# Shaping a minibinder for a HigA2-like protein

The target is a HigA2-like helix-turn-helix domain-containing protein from Alteromonadales, possibly just one domain of it.

Target sequence: MGVRKIDIYKDAIIYEEKLKIDLMKFINSVCKERELSQKEIGEILKVKQPRVSDLQKLKSVHFSITILHRMSYVLGYREKKSERGLNLVKI

Starting design, an 88-residue minibinder: MSIEEILEKIRGKLNPDSEPYRRFMEIISRLNSRDFEGSAAIVLVKHRLSNLLTFLKETKPEDITDDILLDLIDDIMAGLRAAEAELQ

Co-folded model of the target and the binder:
């Protein structure tokens, strides 16, 4: 296992955090478009208000990619598998 | 901070009677069962461990739920499985 494999994982970590931020921005934009209060968001996503605040403040370190995809699913979106990668589409 | 130091700090912040603690102890056990030195994927495991520790430090205890902890711990386990596959 050479230095290049380690460099690939460091790049993947940076990319993972960027993906989380983009997904969080998408989730926040859907909630804003639907004019949901923090209380309503918490009820829909089944999380408490501090968790909603973390989401709105884009605290990506507090979330996994997996949980963010589940939140998108609860909001009525699912991953679309394609050659270009994963996209979110309305269910 | 070393992986061992991060693990010790996380363990000390988890409720030992909880499912997240039991799942986290599985991660410790698997990390101790073999040498991951030279695994590039262990960098991802360390990153996700650091994220869990940061979450624990920044979040009031009453706002830390088992569901959140299990989601974060499952993410660490996925990284560990990748590191294990790399060493096969």
């Amino acid at each position: 296992m050479g230095v290049r494999k380690i460099d690939i994982y460091k790049d993947a970590i940076i990319y993972e955090e960027k993906l989380k931020i983009d997904l969080m921005k998408f989730i926040n934009s859907v909630c804003k478009e639907r004019e949901l209060s923090q209380k309503e968001i918490g009820e829909i996503l089944k999380v408490k208000q501090p968790r909603v605040s973390d989401l709105q403040k884009l605290k990506s370190v507090h979330f996994s990619i997996t949980i963010l995809h589940r939140m998108s699913y609860v909001l009525g979106y699912r991953e679309k598998k394609s050659e270009r990668g994963l996209n979110l589409v309305k269910i | 901070m070393s992986i061992e130091e991060i693990l010790e700090k996380i363990r000390g912040k988890l409720n030992p009677d909880s499912e997240p603690y039991r799942r986290f102890m599985e991660i410790i056990s698997r990390l101790n069962s073999r040498d991951f030195e030279g695994s590039a994927a262990i960098v991802l495991v360390k990153h996700r461990l650091s994220n869990l520790l940061t979450f624990l430090k920044e979040t009031k205890p009453e706002d830390i739920t088992d569901d959140i902890l299990l989601d974060l711990i499952d993410d660490i386990m996925a990284g560990l499985r990748a590191a294990e596959a790399e060493l096969q």

The site is mostly helical. Binder helix 3 runs along the target's Lys5, Ile6, Tyr9, Ile13, Glu16 and Glu17 toward Val61 and His62, while helix 4 meets the target's Arg51, Phe63, Ser64 and Ile67.

All structures here, and all verdicts on whether binding rises, falls or holds, come from computation, not measurement. Each candidate adds mutations to the working design, the best binder so far, and is compared with it.

## L44F and E58G

Problem: What do L44F and E58G, both in helix 3, do?

Solution: The candidate is less likely to bind, by the model. Phe44 rests against the target's Tyr9, Ala12 and Ile13, where leucine made only glancing contact, but Gly58 gives up the hydrogen bond to the target's His62. That loss, or glycine's flexibility, may outweigh the added packing.

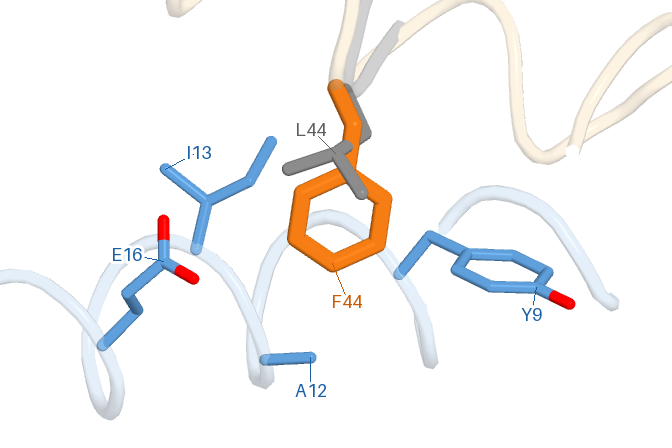
L44F beside the target's Tyr9, Ala12, Ile13 and Glu16, with the old side chain gray, the new orange and target residues blue. Here and below, any dashes link polar atoms that lie close in one sampled model; the text follows the consensus of the predictions, so the two can differ.

## A40I, L44F, F55M and I68V

Problem: How does L44F fare alongside A40I, F55M and I68V?

Solution: The model finds binding far less likely and cannot place the binder reliably. Ala40 sat against the target's Lys5, Ile6 and Tyr9, where branched isoleucine might not fit, but no single mutation can be blamed.

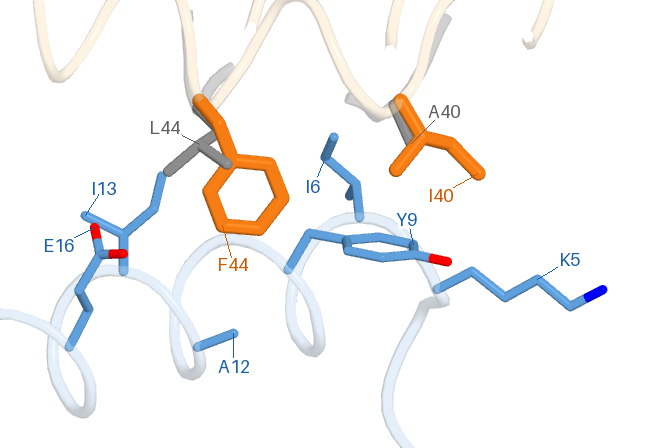
L44F and A40I with the target's Lys5, Ile6, Tyr9 and Ile13.

## H47I and L72V

Problem: What follows from H47I in helix 3 and L72V in helix 4?

Solution: Binding becomes far less likely in the model, and the pose is uncertain. Isoleucine cannot reproduce His47's hydrogen bond to the target's Glu17, and valine has less reach than Leu72, which touched the target's Phe63. Either could matter.

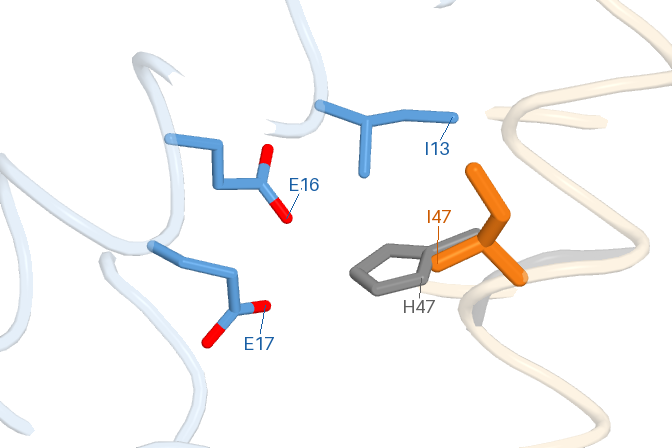
H47I overlaid on the working design's pose, near the target's Ile13, Glu16 and Glu17.

## A41N, F55M, E62M and D71N

Problem: How does the binder take A41N, F55M, E62M and D71N?

Solution: By the model, it is far less likely to bind, with no dependable pose. Asn71 lacks the charge behind Asp71's salt bridge to the target's Arg70, and Asn41 puts a polar group where alanine met the target's Tyr9. Both are plausible costs.

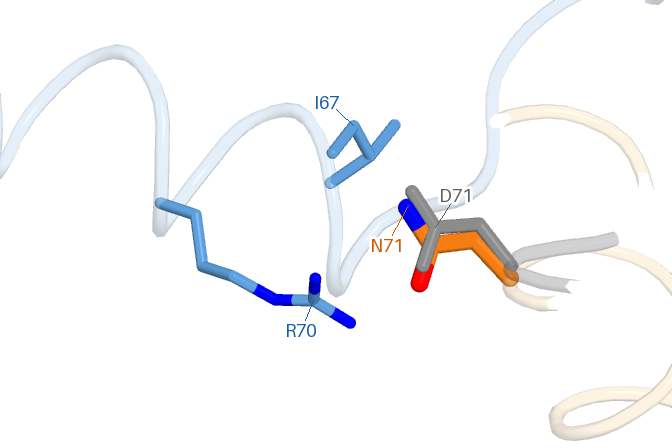
D71N overlaid on the working design's pose, near the target's Ile67 and Arg70.

## R48A, T54K, D71Q and E86K

Problem: What happens when R48A, T54K, D71Q and E86K rearrange the charges?

Solution: The predicted chance of binding falls steeply, and no clear pose emerges. The binder loses the charges that paired Arg48 with the target's Glu16 and Asp71 with its Arg70, which may explain the drop.

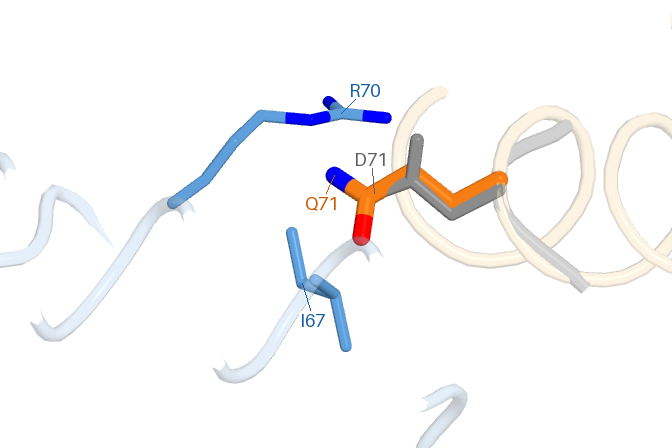
D71Q overlaid on the working design's pose, near the target's Ile67 and Arg70.

## T54F

Problem: What does T54F alone do in helix 3?

Solution: It leaves the binder less likely to bind, by the model. Like threonine, the ring touches the target's Val61, but binder Glu58 loses its hydrogen bond to the target's His62. The bulk perhaps disturbs that neighbor.

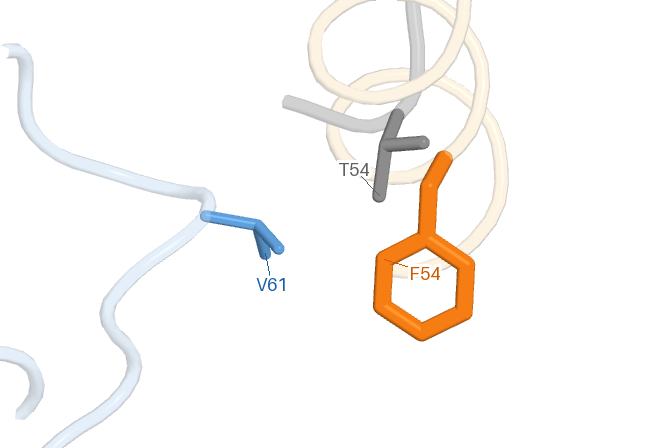
T54F beside the target's Val61.

## F55V and E62F

Problem: What about F55V with the loop mutation E62F?

Solution: The model rates this pair less likely to bind. Val55 still touches the target's His62, while Phe62 finds no lasting partner. Hydrogen bonds from binder Asn51 and Glu58 to the target's Glu17 and His62 disappear, suggesting that helix 3 sits less snugly.

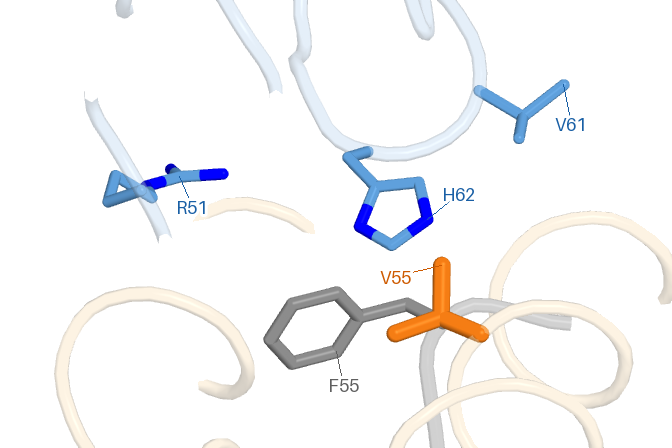
F55V with the target's Arg51, Val61 and His62.

## L44M and F55M

Problem: How do two methionines, L44M and F55M, fare in helix 3?

Solution: This candidate is more likely to bind, by the model, and becomes the working design. Met44 settles against the target's Ala12 and Ile13, which leucine scarcely reached, and Met55 keeps the contact with its His62. Binder Asp71 gains a hydrogen bond to the target's Ser64 backbone, and Leu72 now reaches His62. Flexible, nonpolar side chains may let both helices seat better, though the credit belongs to the pair.

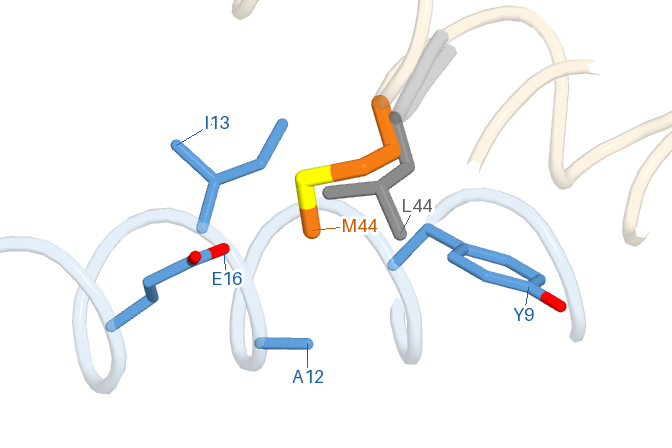
L44M with the target's Tyr9, Ala12, Ile13 and Glu16.

## R48E

Problem: What does reversing a helix 3 charge with R48E do?

Solution: Binding is far less likely, by the model, which finds no trustworthy pose. Arg48 formed a salt bridge with the target's Glu16. Glutamate would repel that residue instead, near binder Asp75, which is also negative.

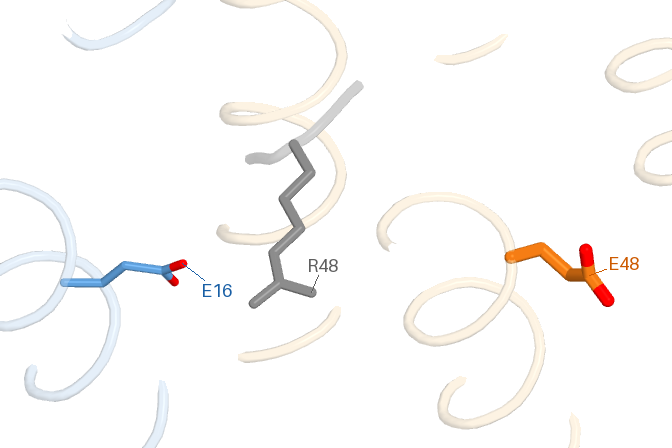
R48E overlaid on the working design's pose, near the target's Glu16.

## A41F and V43W

Problem: How do the aromatic mutations A41F and V43W play out?

Solution: They make the modelled binder far less likely to bind. Trp43 extends valine's contact with the target's Ile6 to Tyr9 and Lys10, yet Phe41 only grazes Tyr9, which alanine met closely. The rings may crowd this end of the site.

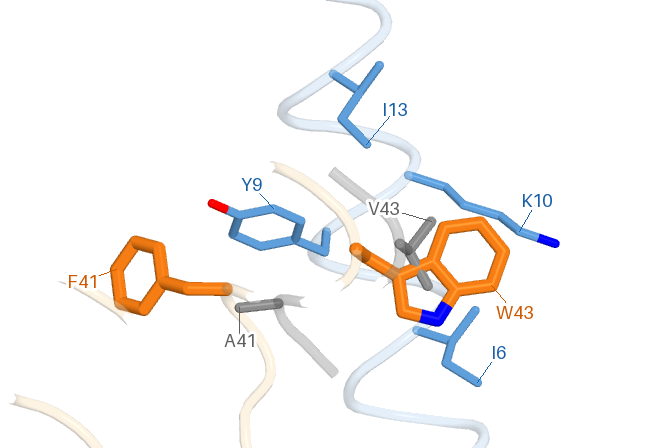
V43W and A41F with the target's Ile6, Tyr9, Lys10 and Ile13.

## A40I, M55N, T65W and D71Y

Problem: What comes of A40I, M55N, T65W and D71Y together?

Solution: The candidate is far less likely to bind, by the model, and its placement is unresolved. In the working design, Asp71 pairs with the target's Arg51 and hydrogen-bonds to its Ser64. Bulky, neutral tyrosine probably cannot substitute, though the other mutations may contribute.

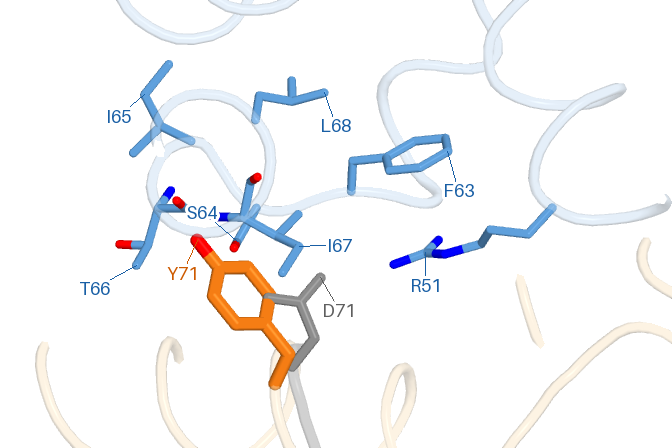
D71Y overlaid on the working design's pose, near the target's Arg51, Ser64 and Ile67.

## K13R, M25E, A40P and L56M

Problem: What is the effect of K13R, M25E, A40P and L56M, spread over helices 1 to 3?

Solution: The model judges this candidate more likely to bind, so all four mutations carry forward. Only Pro40 holds contact with the target, adding Ile6 to the Lys5 and Tyr9 that alanine touches in the previous working design. Its compact, rigid ring may suit this spot, but the others could help through the fold.

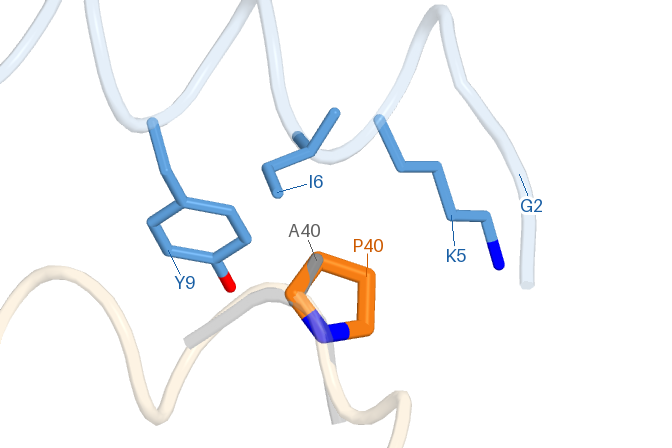
A40P with the target's Gly2, Lys5, Ile6 and Tyr9.

## A41M and D75S

Problem: What do A41M in helix 3 and D75S in helix 4 bring?

Solution: Predicted binding becomes far less likely. Ser75 removes a negative charge near the target's Glu16 but nearly loses touch with its Ser64. Met41 still meets the target's Tyr9. Lost packing or added bulk could be responsible; the contacts hardly explain so large a drop.

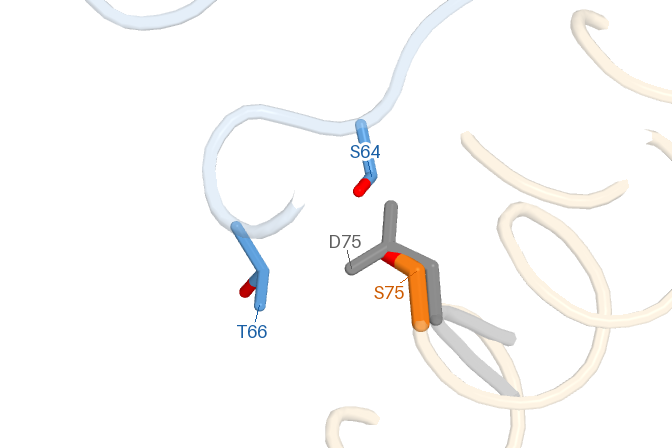
D75S with the target's Ser64 and Thr66.

## M55Q and I68V

Problem: Where do M55Q and I68V leave the binder?

Solution: It is far less likely to bind, by the model, and lacks a convincing pose. Met55 lay against the target's His62 and Ile68 against its Arg51. A polar amide and a shorter side chain may weaken that packing.

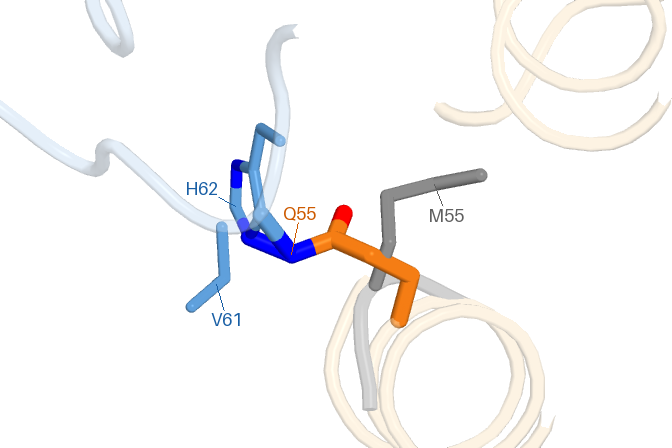
M55Q with the target's Val61 and His62.

## K46H

Problem: What does K46H in helix 3 do?

Solution: The modelled likelihood of binding is about the same, and the working design keeps Lys46. Neither side chain holds contact with the target, which probably explains the indifference.

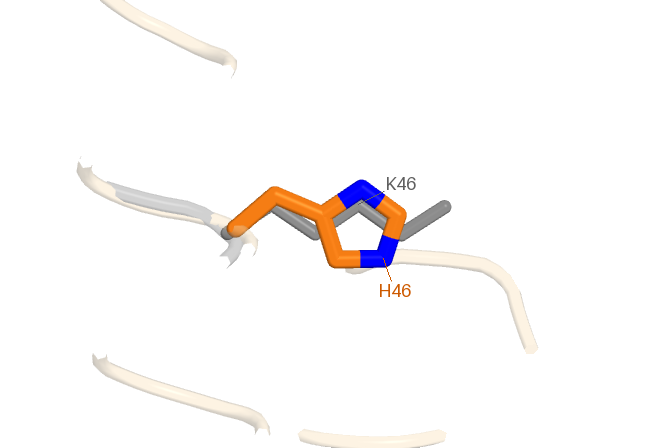
K46H, with no target residue close enough to draw.

## P40G and M55Y

Problem: How do P40G and M55Y fare in helix 3?

Solution: Together they are less likely to bind, by the model. Gly40 only brushes the target's Lys5, Ile6 and Tyr9, having no side chain to fill proline's place. Tyr55 retains contact with the target's His62, but binder Asp71 trades the target's Arg51 and Ser64 for Arg70, suggesting a shifted fit.

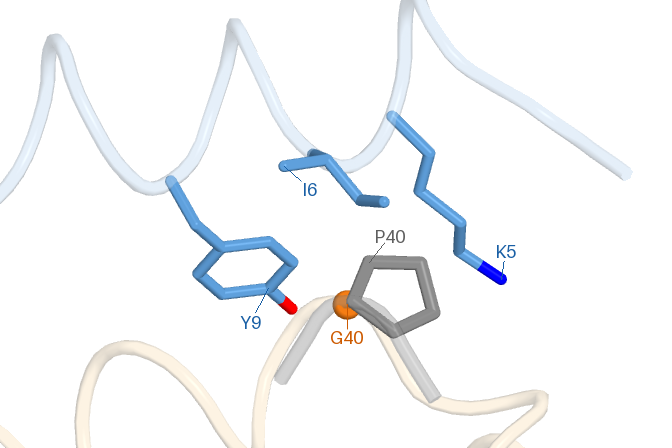
P40G with the target's Lys5, Ile6 and Tyr9.

## I76A

Problem: What follows from trimming a helix 4 side chain with I76A?

Solution: By the model, the binder is more likely to bind, and Ala76 joins the working design. Neither residue steadily touches the target, so contacts do not explain the gain. Alanine may favor the helix or ease internal packing.

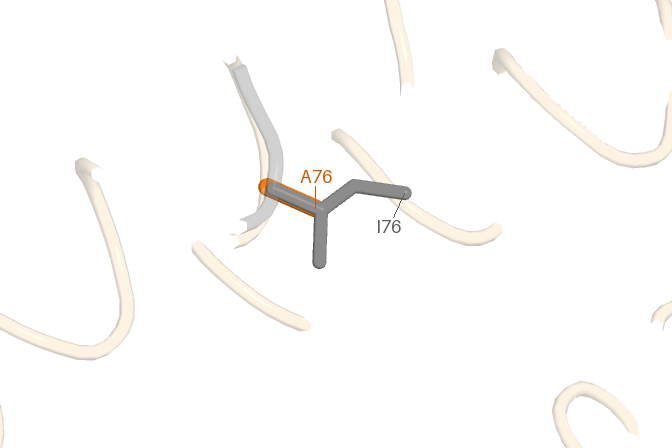
I76A, with no target residue close enough to draw.

## H47N

Problem: What happens with H47N in helix 3?

Solution: The candidate is about as likely to bind, by the model, and His47 stays. Asn47 keeps contact with the target's Ile13, which binder Val43 now also touches, but positions 47 and 51 both lose hydrogen bonds to the target's Glu17. Those bonds appear dispensable here.

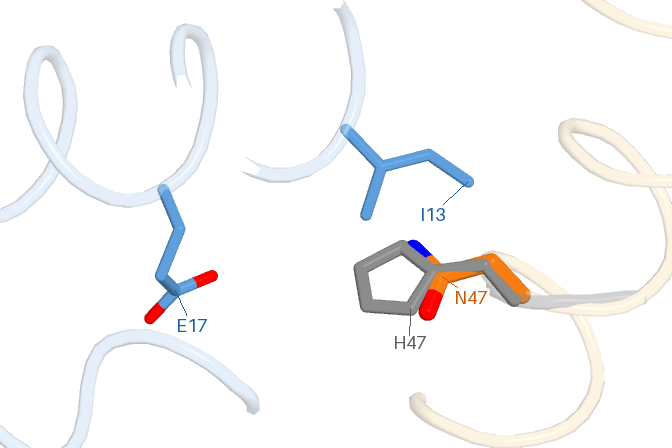
H47N with the target's Ile13 and Glu17.

## What this target wants

The best design carries K13R, M25E, A40P, L44M, F55M, L56M and I76A. It is far more likely to bind than the start, by the model, and its predicted interface is confident.

Final sequence: MSIEEILEKIRGRLNPDSEPYRRFEEIISRLNSRDFEGSPAIVMVKHRLSNLLTMMKETKPEDITDDILLDLIDDAMAGLRAAEAELQ

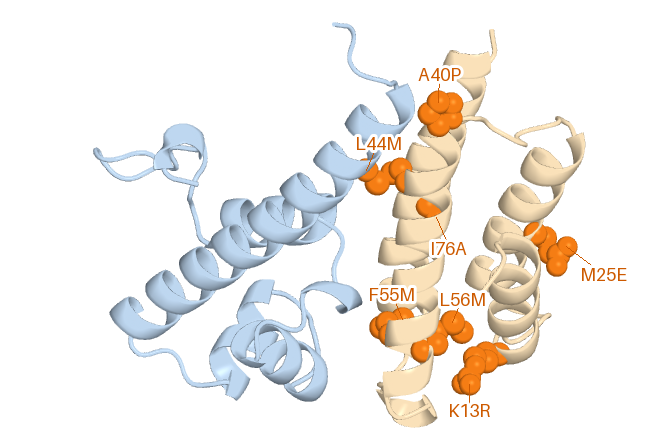
The final complex, with the target pale blue, the binder pale orange and side chains differing from the start as orange spheres.

The predictions favor compact, nonpolar Pro40, Ala41 and Val43 against the target's Lys5, Ile6 and Tyr9, with flexible Met44 against its Ala12 and Ile13. Further along, they favor modest Thr54 by the target's Val61, and nonpolar Met55 and hydrogen-bonding Glu58 by its His62. Binder Ile68 and Leu72 supply packing against the target's Arg51 and His62 to Ser64.

Among charges, the clearest preference is for positive Arg48 opposite the target's Glu16. Negative Asp71 also appears to suit the target's Arg51 and Ser64. Binder position 47 accepts histidine or asparagine.

The predictions argue against an acid at binder position 48 and a bulky ring at 54. Less certainly, since these mutations came in groups, they discourage bulk at 41, glycine at 40 or 58, polar amides at 55, valine at 68 or 72, and replacing Asp71 or Asp75.